Scientist: A lone tyrosine supplies the only aromatic ring at this site on KhpA, an RNA-binding protein from the Patescibacteria group.

The target sequence is: MKQLIEYIVSNIVNHPENVQVTEESTDDKDLTKYLIKVDPEDVGRVIGKQGKVIKSIRQIVRIASIQKGTRAIVDLLEEGSLVEAPTTETV

Our starting minibinder, 88 residues long, is: SPAARRAAELRKLRSIGTEFAEGAVAAVEEATPDPDPRREVRRRASRVERLVRDPNVTLRTLHRAMLSLMHFAIGAVATAMDEADANQ

How do they meet?

Colleague: Every structure and binding effect we discuss is a computational prediction, not a measurement. The binder lays helices 1 and 3 across a mostly helical surface. Its Leu13, Ile16, His63 and Met66 gather around that tyrosine, the target's Tyr7. The target also offers hydrophobic Leu4, Ile8, Ile60 and Ile63, with charged Lys52 and Lys68 toward the edges.

Scientist: Is the binder worse after A26V in helix 1 and V77L in helix 3?

Colleague: No, it is predicted to bind far better, and this mutant becomes the working design. Val26 keeps alanine's contact with target Ile63. Leu77 still lies against target Ser56 but also reaches Ile60, while binder Ile74 loses target Val53. Larger side chains probably bury more hydrophobic surface, though neither swap can take the credit alone.

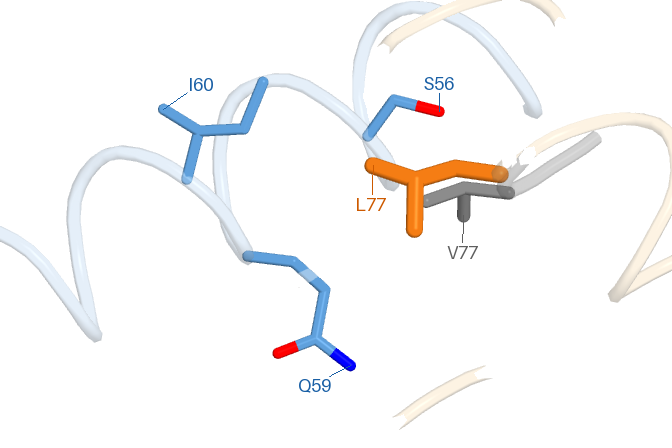
V77L beside target Ser56, Gln59 and Ile60, with the old side chain gray, the new one orange and target residues blue. The close-ups each come from a single predicted structure, whose polar contacts are dashed; a bond that most other predictions lack is treated as absent in the text.

Scientist: Does A78I, in helix 3, weaken binding?

Colleague: No, it strengthens predicted binding and joins the working design. Both side chains rest against target Lys52. There is no new partner, but isoleucine may cover more of the lysine's hydrocarbon stem.

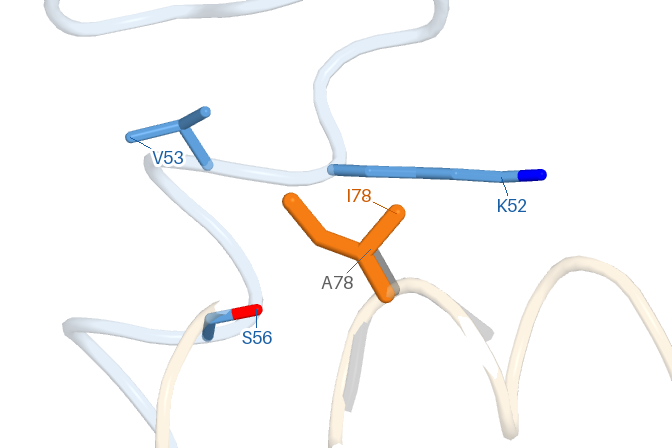
A78I with target Lys52, Val53 and Ser56.

Scientist: Do L13R and E22I in helix 1, with L67H in helix 3, sacrifice binding strength?

Colleague: Yes, computed strength falls, so they are left out. Arg13 still meets target Tyr7, His67 still meets target Asn11, and Ile22 settles against target Gln67, which glutamate only grazed. With the partners preserved, the cost may lie in partly burying polar groups where leucines sat.

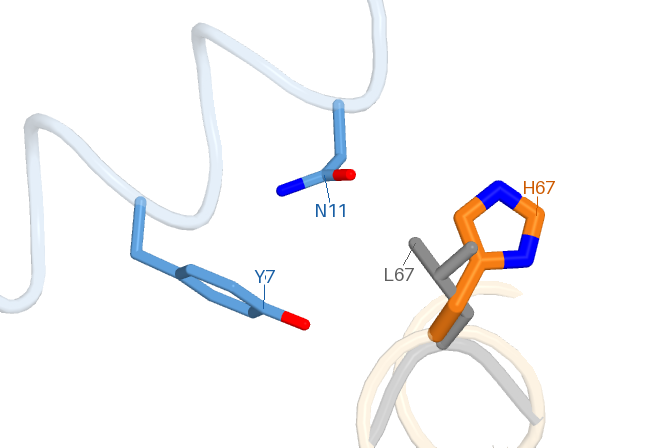
L67H with target Tyr7 and Asn11.

Scientist: Is a mutant with E30S in helix 1, plus M70I and D82A in helix 3, a worse binder?

Colleague: Yes, it is predicted to bind far worse. Ser30 and Ala82 give up salt bridges to target Arg62 and Lys52, respectively. Ile70 touches target Tyr7 in place of methionine's partners, Ile8 and Asn11. Lost charge pairing and altered packing could both contribute.

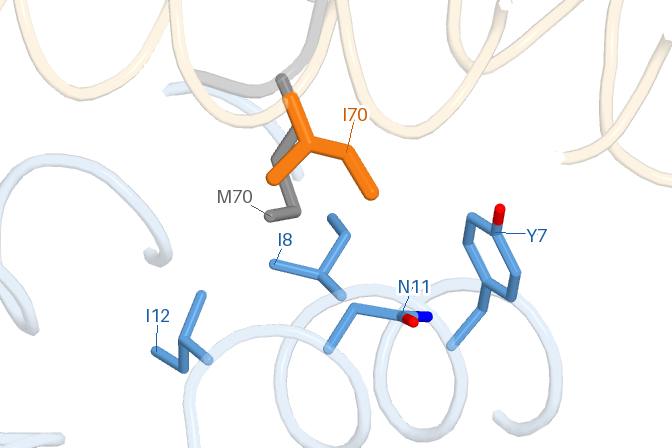
M70I among target Tyr7, Ile8, Asn11 and Ile12.

Scientist: Do E19L and V26L in helix 1, together with M70W, weaken binding?

Colleague: Yes, in the prediction they do. Leu19 trades a salt bridge to target Lys68 for packing against Met1, Leu4, Ala64 and that lysine. Leu26 adds target Gln67, and Trp70 leaves target Asn11 while adding Ile12 and Ile60. Binder Ile74 regains target Val53, but binder His63 loses its hydrogen bond to target Tyr7. The added bulk may disturb the fit even as it makes contacts.

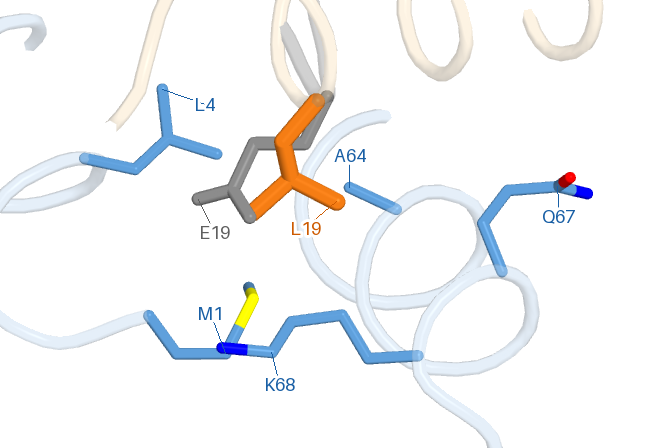
E19L with target Met1, Leu4, Ala64, Gln67 and Lys68.

Scientist: Is strength sacrificed by E19F, F20L and E22G, all in helix 1?

Colleague: No, modelled strength improves, and the working design takes all three. Phe19 lies against target Met1 and Lys68, without the salt bridge. Leu20 keeps target Leu4 but lets go of Ile8 and Ile60. The backbone of Gly22 hydrogen-bonds to target Gln67, which glutamate only brushed, and binder Leu67 gains target Tyr7. Smaller side chains may let the helix settle differently, but the swaps' effects are not separated here.

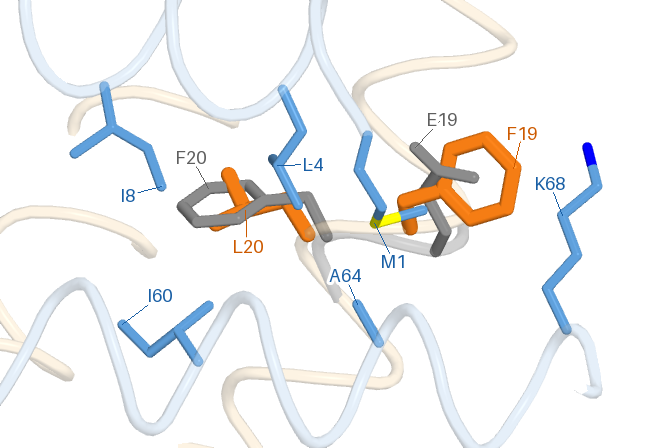
E19F and F20L with target Met1, Leu4, Ile8, Ile60, Ala64 and Lys68.

Scientist: Does L13F leave a worse binder than this working design?

Colleague: Yes, a far worse one by prediction. Phe13 touches target Tyr7 as leucine did, but the binder adopts a different pose. Aromatic rings often pair well, yet this one may be too bulky for the original arrangement.

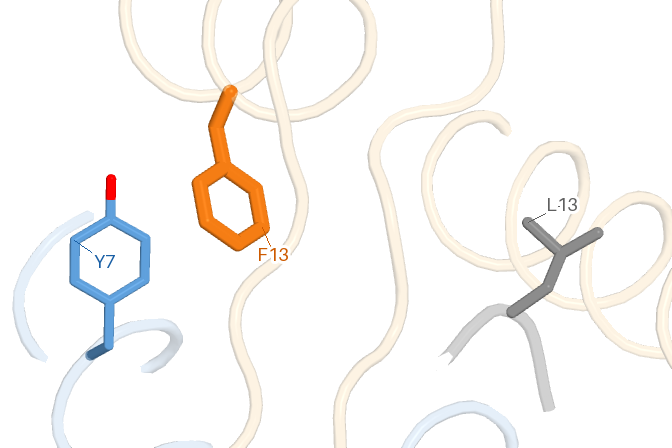
L13F near target Tyr7, with the old binder laid onto the new pose.

Scientist: Does E30Q weaken binding?

Colleague: No, predicted binding looks unaffected. In the working design, Glu30 now only skims target Ile63, whereas Gln30 hydrogen-bonds to target Arg62. That bond may do little more than replace bonds to water. Glu30 stays.

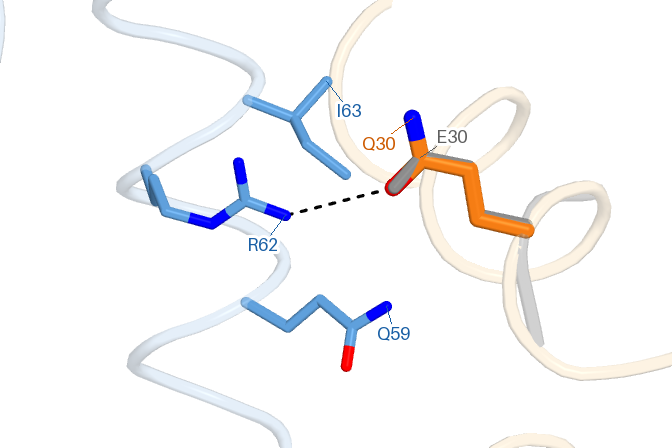
E30Q with target Gln59, Arg62 and Ile63.

Scientist: Do K12R and G22S, both in helix 1, cost any strength?

Colleague: No, computed strength is preserved, though neither is adopted. Arg12 lies against target Gln3 as lysine did, and Ser22 offers target Gln67 a hydrogen bond as glycine's backbone did. Each seems to fill its predecessor's role.

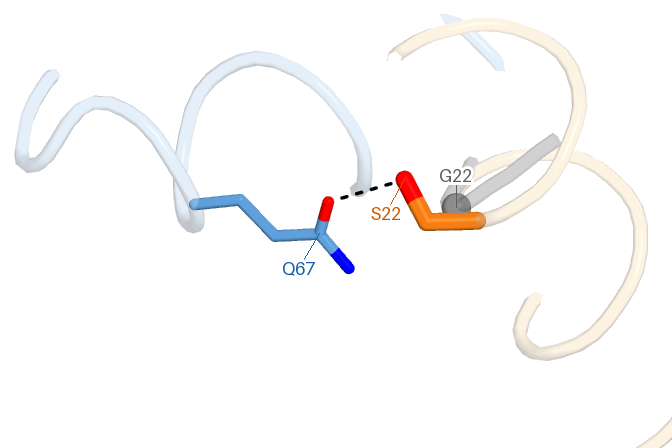
G22S beside target Gln67.

Scientist: Is the binder worse with F19T and L77Y?

Colleague: No, it is expected to bind about the same, so the working design stands. Thr19 keeps target Met1 and Lys68 and adds Leu4. Tyr77 keeps target Ser56 but exchanges Ile60 for Gln59. Binder Ile78 gains target Val53, while binder Ala27 loses Gln59. The gains and losses may cancel.

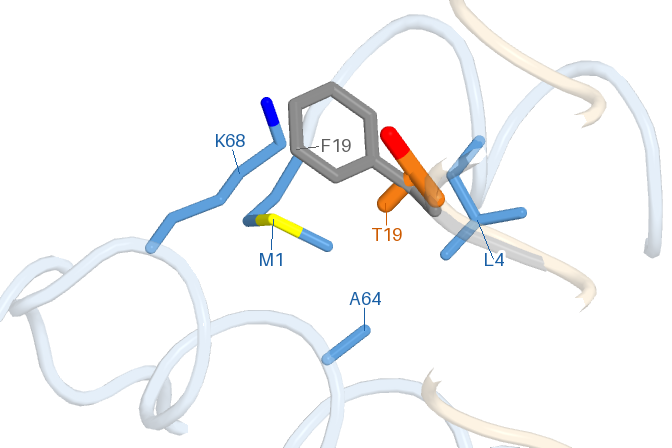
F19T with target Met1, Leu4, Ala64 and Lys68.

Scientist: Does I16K in helix 1, paired with L77V, weaken binding?

Colleague: Yes, predicted binding drops sharply, and the mutant cannot be placed reliably on the target. Ile16 had nestled against target Gln3, Leu4 and Tyr7, where a charge is probably costly to bury. Valine at binder position 77 fell short of target Ile60 earlier, so both swaps may hurt.

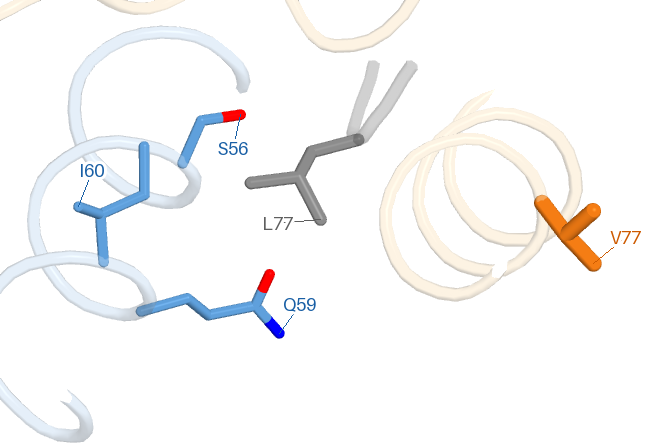
L77V near target Ser56, Gln59 and Ile60, with the mutant laid onto the earlier design's pose.

Scientist: Do L20I and the helix 3 swap M81E sacrifice strength?

Colleague: Yes, modelled strength declines. Ile20 keeps target Leu4 and adds Tyr7, and binder Phe19 picks up Leu4 too. Glu81 stays against target Lys52 and replaces methionine's packing against Lys55 with a salt bridge. Those contacts don't readily explain the decline, though an exposed charge pair may be worth less than covering the lysine's stem.

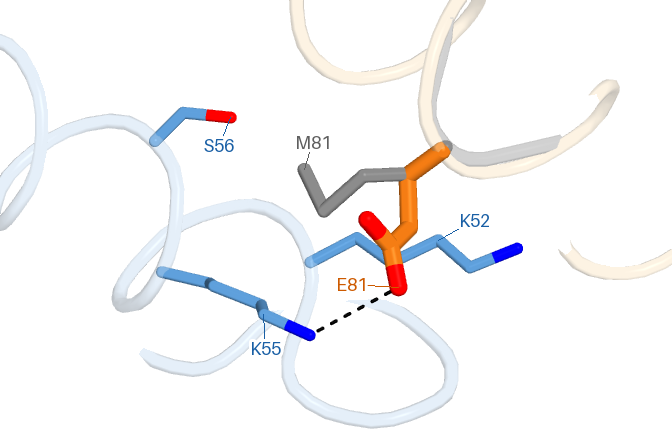
M81E with target Lys52, Lys55 and Ser56.

Scientist: Are I16D and L20V worse for binding than what the working design has?

Colleague: Yes, far worse in the prediction, with no trustworthy bound arrangement to inspect. Ile16 and Leu20 both covered target Leu4. Shortening one and charging the other plausibly spoils that hydrophobic patch.

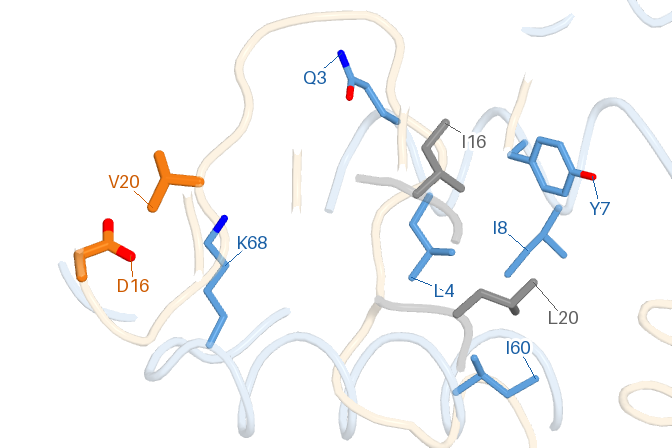
I16D and L20V near target Gln3, Leu4, Tyr7 and Ile8, with the mutant laid onto the earlier design's pose.

Scientist: Do F19E and G23A, a turn apart on helix 1, weaken binding?

Colleague: No, computed binding is about level, and neither is kept. Glu19 recovers the salt bridge to target Lys68 but loses Met1. Ala23 presses against target Ile60, Ile63 and Ala64, which glycine hardly reached, while binder Ala27 loses target Gln59 and Ile60. Packing seems to shift along the helix without a net benefit.

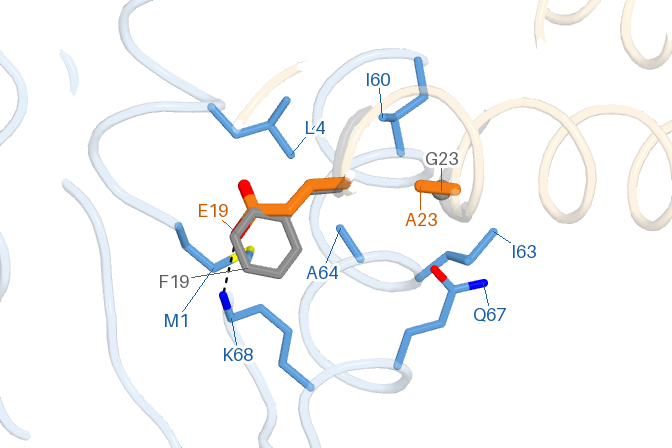
F19E and G23A with target Met1, Ile60, Ile63, Ala64 and Lys68.

Scientist: Does K12N give up strength?

Colleague: No, predicted strength holds, though Lys12 is retained. The shorter asparagine scarcely reaches target Gln3, and binder Leu67 loses target Tyr7, suggesting that neither contact is essential.

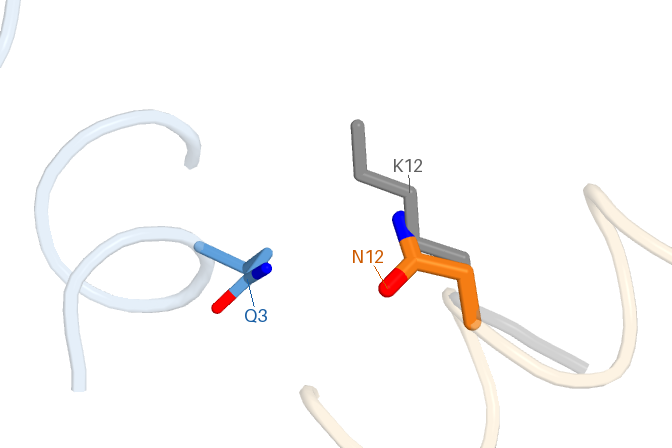
K12N beside target Gln3.

Scientist: Is the binder worse after A73T, L77Q and D82S, all in helix 3?

Colleague: Yes, it is expected to bind worse. Thr73 meets target Ile60, which alanine only grazed. Gln77 loses that same isoleucine while hydrogen-bonding to target Ser56, and Ser82 replaces the salt bridge to target Lys52 with a hydrogen bond. The new bonds may not repay the loss of leucine's packing and aspartate's charge.

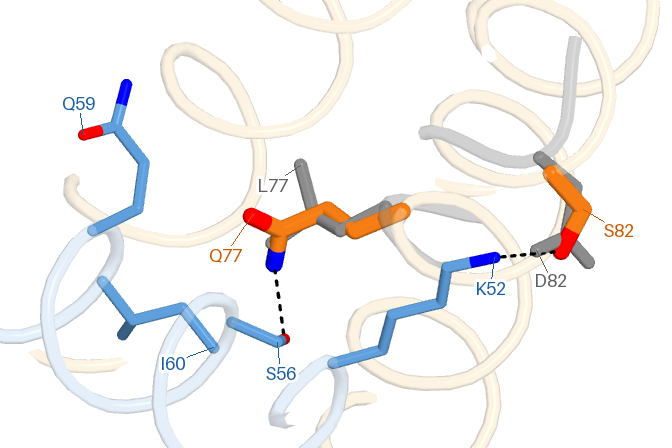
L77Q and D82S with target Lys52, Ser56, Gln59 and Ile60.

Scientist: Does F19Y weaken binding?

Colleague: No, modelled binding looks unchanged, and Phe19 stays. Either ring rests against target Met1 and Lys68, and the added hydroxyl has no evident partner.

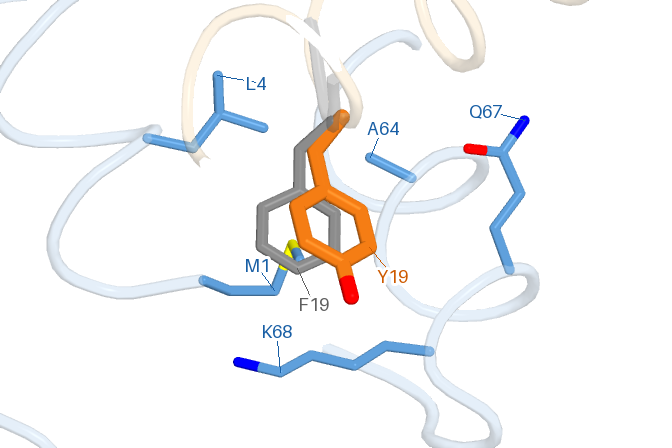
F19Y with target Met1, Leu4, Ala64, Gln67 and Lys68.

Scientist: Does K12I sacrifice strength?

Colleague: Yes, the predicted loss is large, and the binder's placement becomes uncertain. Lysine's contact with target Gln3 doesn't explain it, since asparagine nearly abandons that contact without harm. Perhaps the position needs a polar side chain, as lysine, arginine and asparagine all are.

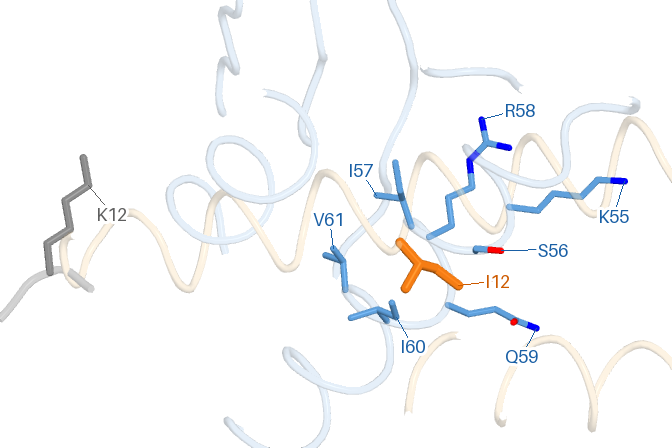
K12I with target residues Lys55 through Val61 drawn and the mutant laid onto the earlier design's pose.

Scientist: Do F19D and V26H make a worse binder?

Colleague: No, it is predicted to bind about the same, so the working design is unchanged. Asp19 keeps target Met1 and Lys68 and forms a salt bridge with the lysine. His26 keeps target Ile63 and hydrogen-bonds to Gln67. These polar bonds may offset reduced hydrophobic burial.

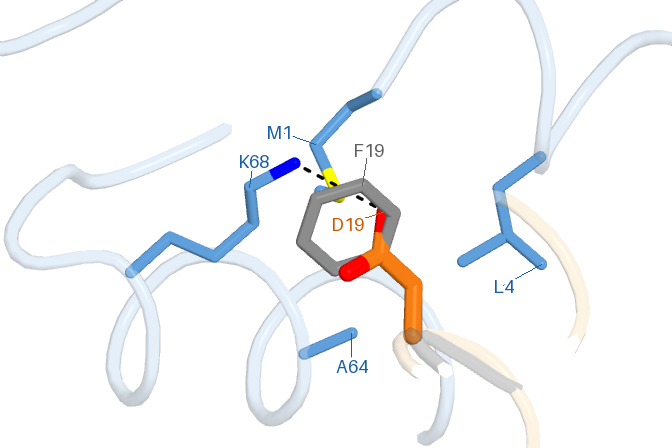
F19D with target Met1, Leu4, Ala64 and Lys68.

Scientist: Which design comes out best overall?

Colleague: The one carrying E19F, F20L, E22G, A26V, V77L and A78I. It is predicted to bind far better than the start, with a confidently modelled interface.

Its sequence is: SPAARRAAELRKLRSIGTFLAGGAVVAVEEATPDPDPRREVRRRASRVERLVRDPNVTLRTLHRAMLSLMHFAIGALITAMDEADANQ

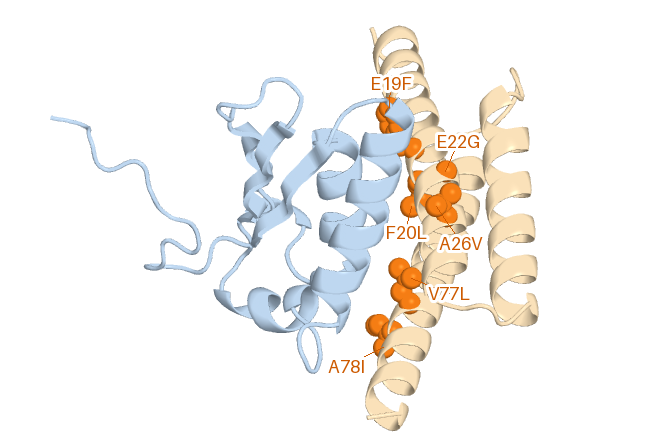
The whole final complex, with the target pale blue, the binder pale orange and side chains that differ from the start as orange spheres.

Scientist: So what does this target want from a binder?

Colleague: The predictions favor a well-fitted hydrophobic face on two helices. On helix 1, binder Leu13, Ile16 and Leu20 cover the patch around target Leu4 and Tyr7, and binder Val26 meets target Ile63. On helix 3, His63, Met66, Leu67 and Met70 cover target Tyr7, Ile8 and Asn11, while binder Leu77 spans target Ser56 and Ile60. Target Lys52 seems to suit both packing, from binder Ile78 and Met81, and acidic partners, binder Asp82 and Asp85. Only Ile78 shows its benefit in a single swap.

Binder position 19 is permissive, taking aromatic, acidic or small polar residues in the combinations seen, and glycine or serine at 22 can bond to target Gln67. The predictions argue most directly against phenylalanine at binder position 13 and isoleucine at 12, where polar residues do well. Less certainly, because the swaps come in groups, they disfavor charge at 13, 16 or 81, replacing Met70, putting valine or glutamine at 77, and removing the acid at 82.